# Designing a minibinder against a plant ClpS core domain protein

The target is an adaptor protein ClpS core domain-containing protein from Mesangiospermae.

Target sequence, possibly a single domain: MHSSPPRNLQYQDRRKSQKRKSKKMAPPYRVILHNDNFNKREYVVQVLMKVIPGMTVDNAVNIMQEAHINGLAVVIVCAQADAEQHCMQLRGNGLLSSVEPDGGGC

Starting binder: QKERELRKRAEKLMREFFKDVFKKLDELEASEDISASEYKRRRRAILQEIKELLRISEENADNAELLLKALERFMERRKAQ

Structure prediction before any mutation:
């Protein structure tokens, strides 16, 4: 008698936050931060924390540094409408941002 | 009342702090002879300083005199280390 794991609530939450594979609904989009040499680094960090839900200091600093080093960095992966909203908010604060499908092309 | 002047002094301390910590991060990223564990330890220490500064700024946002005093104390502790 496998009384089952009928409440995979916690597993669903961890699976959703840990693995983003096999979502057959809307495809995910990534919000990109592009490097700019105009804004101070602390400003970039503060904007990320203000605009992006759940953004920690650690992640914001990582994103800022990756954009500086590699020319761009992924800020967050989410549904298209949310990604476009985040991009607009980043751009409204003077940062360079774009949105693209996340991993759709292969 | 010199609230504006106190806030400008606080902003100057914060800019000095961020200039220093981002310089330290740049130097850490350029390091070639450190282990992954030492890198993570040093990075974590720098991030904790940033977290503490931001906490001070948020907790004292409504009182410029308390903000400046807290920032000055924070900066003095950093120099002593």
């Amino acid at each position: 008698m496998h009384s089952s794991p009928p409440r995979n609530l916690q597993y669903q939450d961890r699976r959703k936050s840990q693995k983003r594979k096999s979502k057959k609904m809307a495809p995910p989009y990534r919000v990109i931060l592009h490097n700019d040499n105009f804004n101070k680094r602390e400003y970039v960090v503060q904007v990320l924390m203000k605009v992006i839900p759940g953004m920690t200091v650690d992640n914001a600093v990582n994103i800022m540094q990756e954009a500086h080093i590699n020319g761009l960095a992924v800020v967050i992966v989410c549904a298209q409408a949310d990604a476009e909203q985040h991009c607009m908010q980043l751009r409204g604060n003077g940062l360079l941002s774009s949105v693209e499908p996340d991993g759709g092309g292969c | 009342q010199k609230e504006r002047e106190l806030r400008k002094r606080a902003e100057k301390l914060m800019r000095e702090f961020f200039k220093d910590v981002f310089k330290k991060l740049d130097e850490l990223e350029a390091s070639e002879d450190i282990s992954a564990s030492e890198y993570k330890r040093r990075r974590r220490a720098i991030l904790q300083e940033i977290k503490e500064l931001l906490r001070i700024s948020e907790e004292n946002a409504d009182n410029a005199e308390l903000l400046l005093k807290a920032l000055e104390r924070f900066m003095e502790r950093r120099k002593a280390q």

All structures and effects described here come from computation, and none has been measured by experiment.

## Helix 2 and the target's Val57 and Asp58

Do the binder swaps E5R and K51R leave predicted binding unchanged? No, it goes up. On helix 2, Lys51 rests against the target's Val57. Arginine keeps that contact and adds a salt bridge to neighboring Asp58, a likely source of the gain, since position 5 on helix 1 has no steady contact before or after. Both swaps enter the parent, the best design so far, on which each step builds.

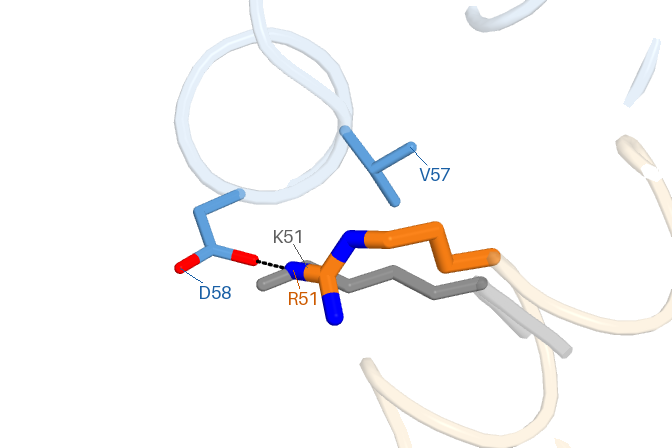
K51R beside the target's Val57 and Asp58, with the old side chain gray, the new one orange and target residues blue. The close-ups each come from a single predicted structure, whose polar contacts are dashed; the text goes by what most predictions agree on, which may be fewer bonds.

Is the modelled effect of R43M, R51L and L54T on affinity positive, negative or null? Strongly negative. Methionine loses Arg43's hydrogen bonds to the target's Asn62 and Gln65, and Leu51 keeps Val57 but cannot pair with Asp58. Thr54 still meets the target's Gln46. Small packing gains elsewhere apparently cannot repay the lost polar bonds, and the parent stays.

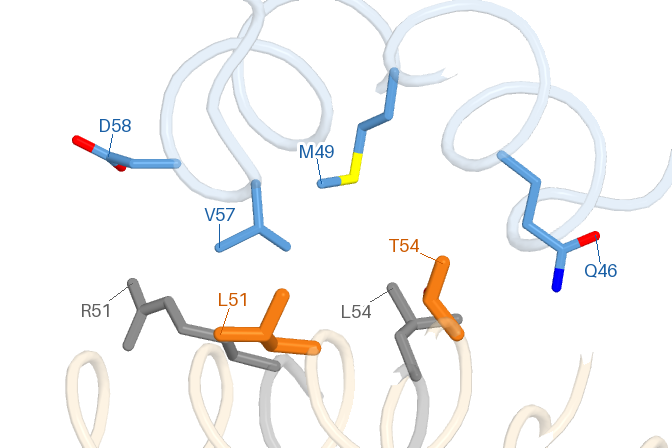
R51L and L54T with the target's Gln46, Met49, Val57 and Asp58.

## The two helices across the target's helical face

Before F18M and F22Y go on an order sheet, are they expected to hurt binding? Yes, badly. On helix 1, Phe18 lies against the target's Glu42, and Phe22 against Arg41, Glu42 and Met64. The variant has no reliable pose. Flat, nonpolar rings may suit the carbon stretches of these long side chains better than flexible methionine or hydroxyl-bearing tyrosine.

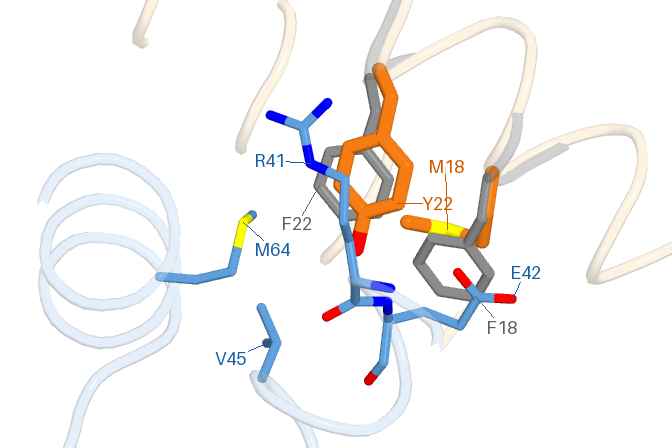
F22Y and F18M, laid onto the parent's pose, with the target's Arg41, Glu42, Val45 and Met64.

Is predicted binding diminished in the R51V, L54K variant? Yes, greatly, and the binder cannot be placed with confidence. Valine cannot form Arg51's salt bridge to the target's Asp58, while lysine puts a charge where Leu54 meets the target's Gln46. Either could be responsible.

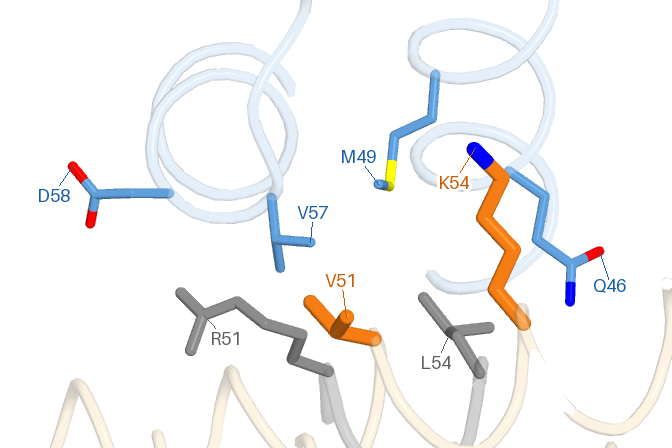
L54K and R51V with the target's Gln46, Met49, Val57 and Asp58.

Is computed binding better after F18K, F22D and L25Q, or not? It is far worse, and the binder sits differently. Lys18 now meets the target's Met49 instead of Glu42, and Asp22 has no steady partner. Gln25 lies against the target's Gln46, whereas Leu25 grazes Val61 and Gln65. Making three nonpolar residues polar probably removes what holds helix 1 in place.

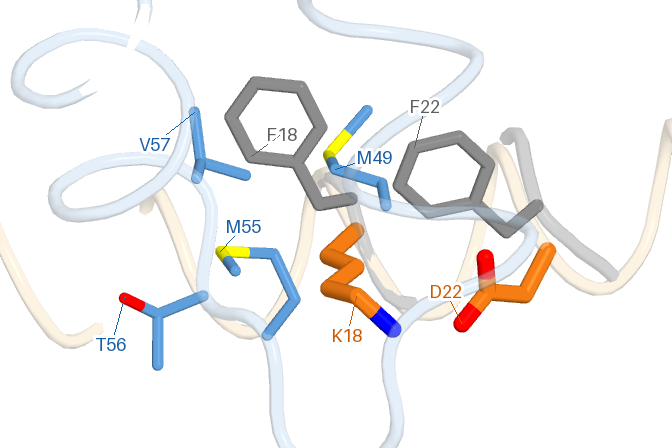
F22D and F18K, with the old binder laid onto the new pose, near the target's Met49, Met55, Thr56 and Val57.

Do K40R, R44Q and L54F, all on helix 2, leave predicted binding unchanged? No, it rises. Leu54 reaches only the target's Gln46, but phenylalanine also covers Val45, Met49 and Val57, a hydrophobic patch well suited to a broad ring. The binder's position 40 stays out of steady contact and its Gln44 only brushes the target's Asp58, so Phe54 is the likeliest contributor, though it is not tested alone. All three swaps join the parent.

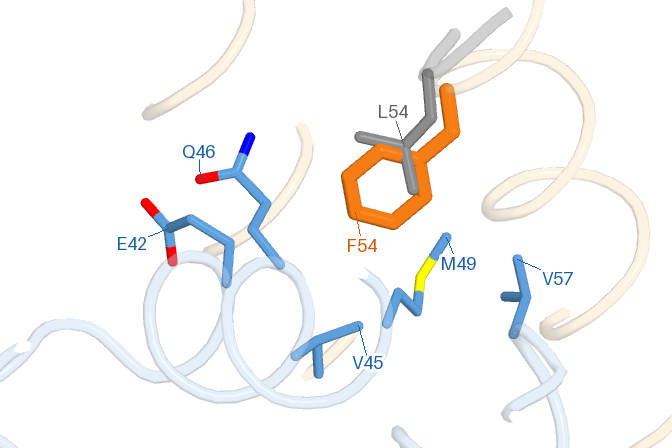
L54F with the target's Glu42, Val45, Gln46, Met49 and Val57.

Is the computed effect of D26E and L47K positive, negative or null? Negative by a wide margin, with no trustworthy pose. The binder's Asp26 forms a salt bridge with the target's Arg41 and a hydrogen bond with Gln65, and glutamate's extra carbon may spoil that geometry. Leu47 sits against the target's Asp58 and Val61, where lysine offers a charge for the acid but a poorer surface for the valine.

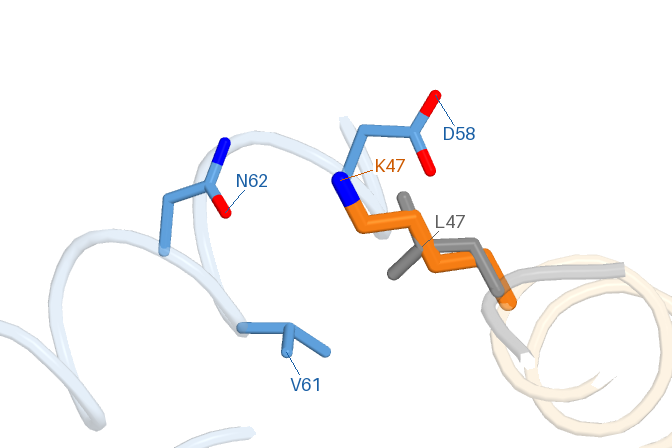
L47K with the target's Asp58, Val61 and Asn62.

Would F18R and E29L be expected to hurt binding? Yes, severely, leaving the binder's placement uncertain. On paper both look reasonable: arginine might pair with the target's Glu42, which Phe18 touches, and leucine might suit the target's Ile69, which Glu29 touches. The contacts do not explain the loss, though the target's nearby Arg41 might repel another positive charge.

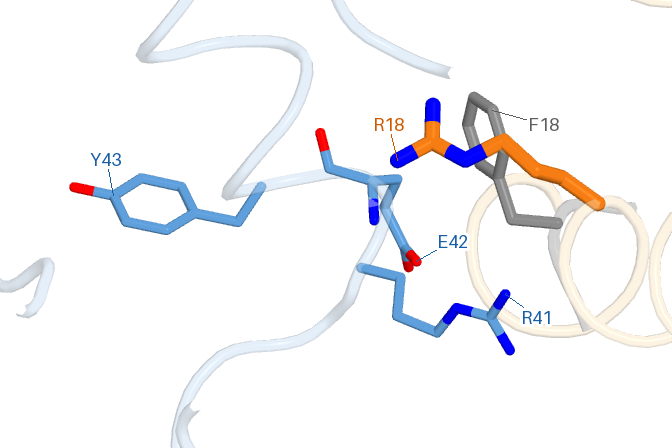
F18R, laid onto the parent's pose, with the target's Arg41, Glu42 and Tyr43.

Is modelled binding diminished with F18M and F54Y? Yes, sharply. Met18 still lies against the target's Glu42, but Tyr54 keeps only Val57 of Phe54's partners, giving up Val45, Gln46 and Met49. The binder's Arg15 also loses touch with the target's Lys40. The added hydroxyl probably fits the hydrophobic patch poorly, although Met18 may share the blame.

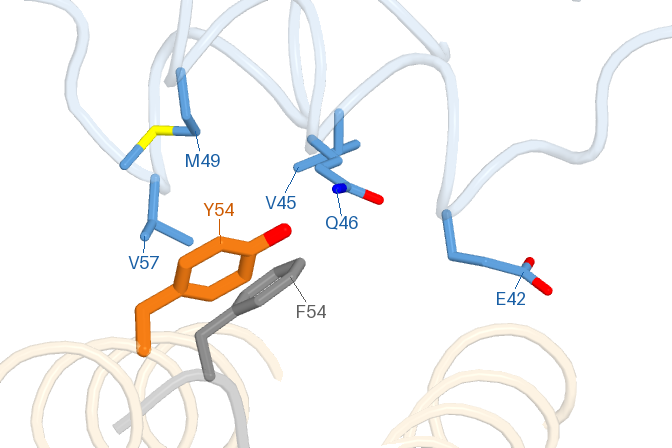
F54Y with the target's Glu42, Val45, Gln46, Met49 and Val57.

## Around the target's Arg41, Asn62 and Gln65

Is predicted binding better after F22N and D26P, or not? It is much worse, and no dependable pose emerges. Asparagine is small and polar where Phe22 spans the target's Arg41, Glu42 and Met64. Proline cannot reproduce Asp26's bonds to the target's Arg41 and Gln65, and may also kink helix 1.

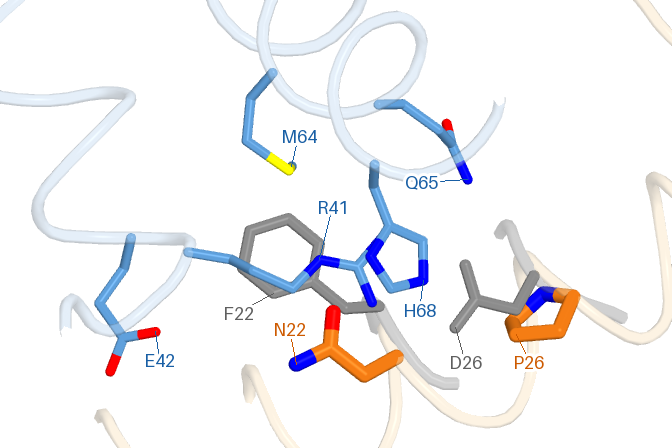
F22N and D26P, laid onto the parent's pose, with the target's Arg41, Glu42, Met64, Gln65 and His68.

Do K8A and R43K leave computed binding unchanged? No, it improves. Lysine at binder position 43 keeps the hydrogen bond that arginine makes to the target's Asn62, and position 8 has no steady contact either way. Alanine generally favors helices, but the contacts themselves do not account for the gain. Both swaps pass into the parent.

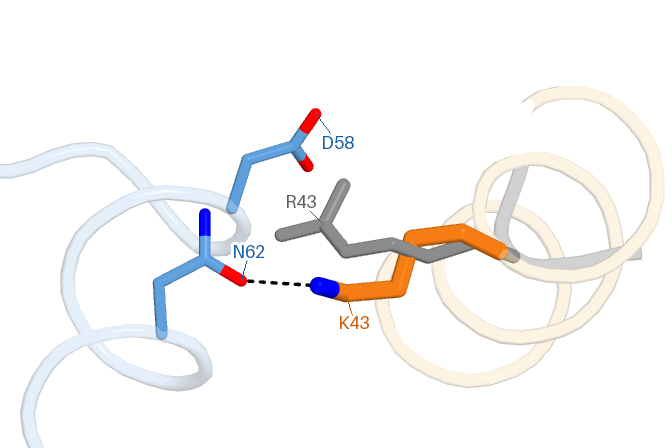
R43K with the target's Asp58 and Asn62.

Is the predicted effect of F22R and E29D positive, negative or null? Heavily negative, with no credible pose. Arginine replaces the binder's ring with a positive charge right beside the target's Arg41 and Met64, probably a poor match. Aspartate shortens the side chain with which Glu29 reaches the target's Ile69.

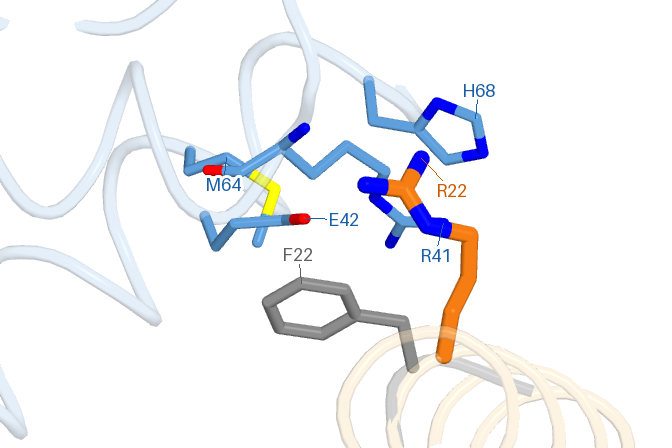
F22R, laid onto the parent's pose, with the target's Arg41, Glu42, Met64 and His68.

Before anyone orders F18L, L25R and E29F, are they predicted to hurt binding? Yes, it suffers greatly, and the docking becomes uncertain. Leu18 stays nonpolar but lacks the ring that lies on the target's Glu42. Arg25 brings charge where leucine meets the target's Gln65, and Phe29 brings bulk where glutamate meets Ile69. Their separate costs cannot be told apart.

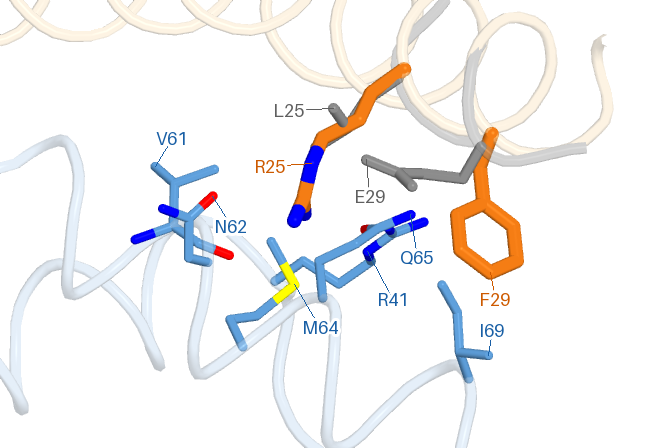
L25R and E29F, laid onto the parent's pose, with the target's Arg41, Val61, Asn62, Met64, Gln65 and Ile69.

Is expected binding diminished in the F18R, F22Y, L25M variant? Yes, steeply, and the model finds no convincing placement. Methionine is a mild substitute for Leu25 against the target's Gln65. The added charge and hydroxyl, where two phenylalanines cover the target's Arg41, Glu42 and Met64, seem likelier causes, as each also appears in an earlier losing step.

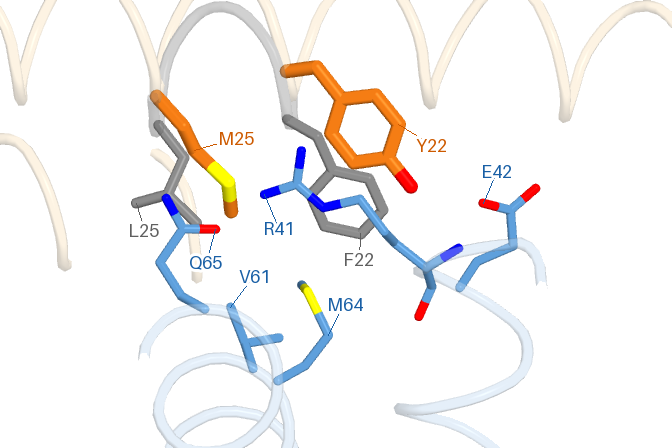
F22Y and L25M, laid onto the parent's pose, with the target's Arg41, Glu42, Val61, Met64 and Gln65.

Is modelled binding better after F22D and E29Q, or not? It is far weaker, with no secure pose. Glutamine preserves the length of Glu29 beside the target's Ile69, so suspicion falls mainly on Asp22. It could in principle pair with the target's Arg41, but it also faces Glu42 and offers Met64 little nonpolar surface.

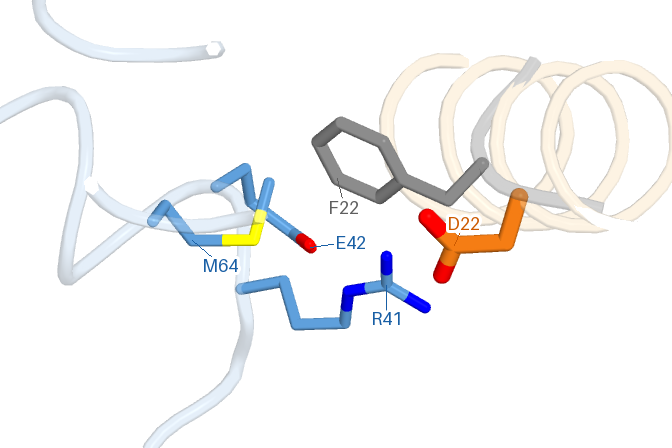
F22D, laid onto the parent's pose, with the target's Arg41, Glu42 and Met64.

## Nonpolar contacts and their polar neighbors

Do F22K and L47H leave predicted binding unchanged? No, it drops a long way, and the pose is unresolved. Lysine lacks Phe22's broad face for the target's Arg41, Glu42 and Met64, while histidine puts a polar ring where Leu47 meets Asp58 and Val61. Both helices plausibly lose nonpolar support at once.

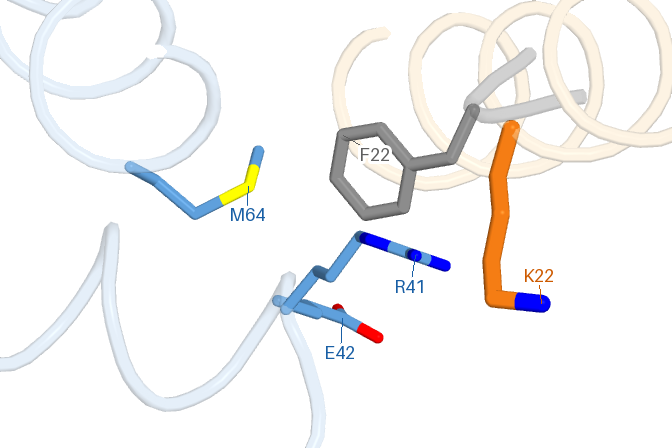
F22K with the target's Arg41, Glu42 and Met64.

Is the modelled effect of F18K and F22D positive, negative or null? Very negative, with no well-defined pose. This pair appeared earlier alongside L25Q, and here it loses even with Leu25 intact. Charges that could complement the target's Glu42 and Arg41 seem to be no substitute for two rings lying against them.

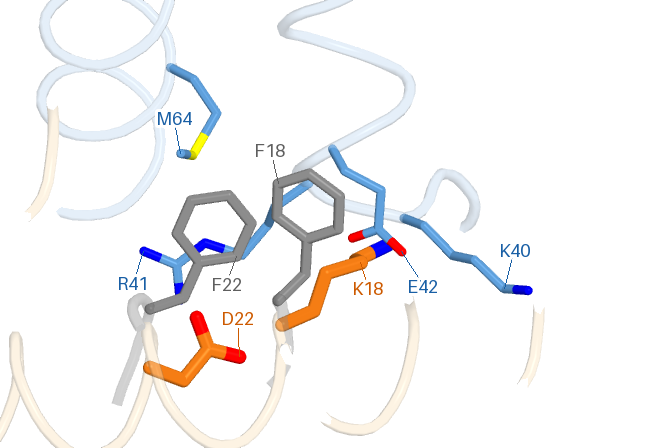
F18K and F22D, laid onto the parent's pose, with the target's Lys40, Arg41, Glu42 and Met64.

Would L25S and D26Q be expected to hurt binding? Yes, substantially, and the binder's position is left in doubt. Serine offers little of Leu25's surface to the target's Gln65. Glutamine can form hydrogen bonds but lacks Asp26's charge for the target's Arg41. Both phenylalanines of helix 1 remain, so they appear insufficient without these neighbors.

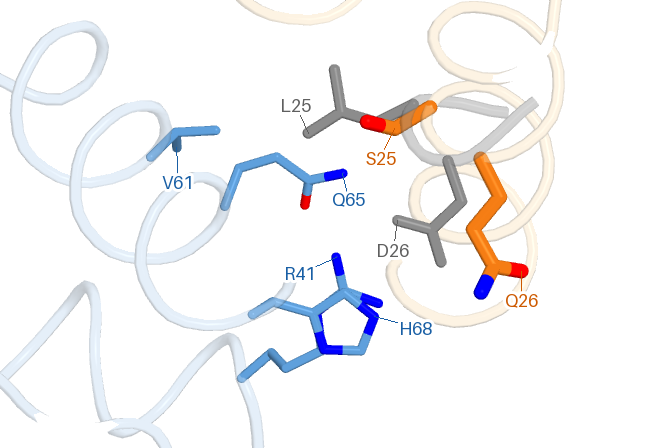
L25S and D26Q, laid onto the parent's pose, with the target's Arg41, Val61, Gln65 and His68.

Is computed binding diminished with D26S and F54S? Yes, drastically, and no firm pose is found. Serine cannot supply Asp26's salt bridge to the target's Arg41, and it is too small to cover the target's Val45, Gln46, Met49 and Val57 as Phe54 does. Each helix probably loses an anchor.

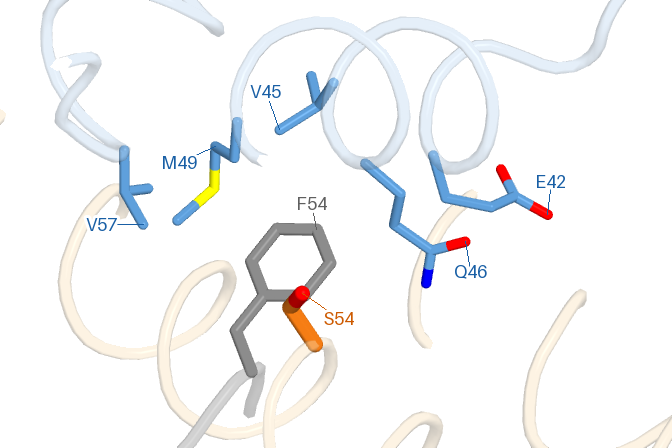
F54S with the target's Glu42, Val45, Gln46, Met49 and Val57.

## The whole interface

The best design carries E5R, K8A, K40R, R43K, R44Q, K51R and L54F. It is predicted to bind far better than the starting binder, with a confidently modelled interface.

Final binder: QKERRLRARAEKLMREFFKDVFKKLDELEASEDISASEYRRRKQAILQEIRELFRISEENADNAELLLKALERFMERRKAQ

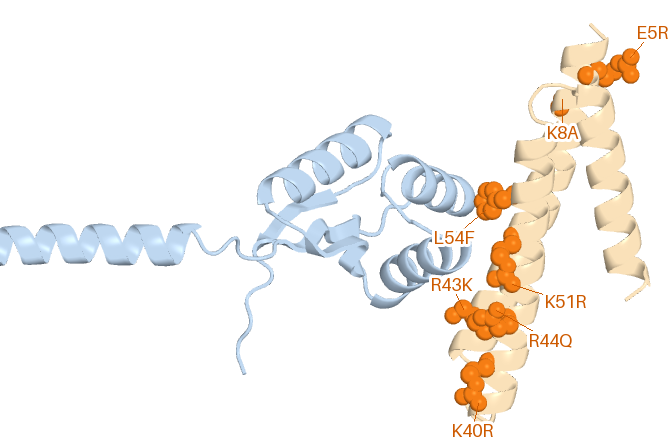
The final complex, with the target pale blue, the binder pale orange and side chains that differ from the start as orange spheres.

Because every step combines swaps, preferences at single positions are inferences. On the binder's helix 1, the predictions favor phenylalanines at 18 and 22 over the target's Arg41, Glu42 and Met64, and a short acid, Asp26, for Arg41 and Gln65. Leu25 against the target's Gln65, Glu29 against Ile69, and Arg15, which forms a salt bridge with Glu42 despite lying near Lys40, complete this side.

On helix 2, they favor Phe54 on the target's Val45, Gln46, Met49 and Val57 patch, with nonpolar Leu47 and Ile50 against Val61. Beside these, Arg51 pairs with the target's Asp58, and a hydrogen-bond donor at 43, lysine in the best design, meets Asn62.

The predictions disfavor charged or small polar residues in place of the binder's nonpolar contacts, even when an opposite charge lies nearby. They also argue against tyrosine at 22 or 54, replacing Phe18 or Asp26, and nonpolar side chains at 43 or 51.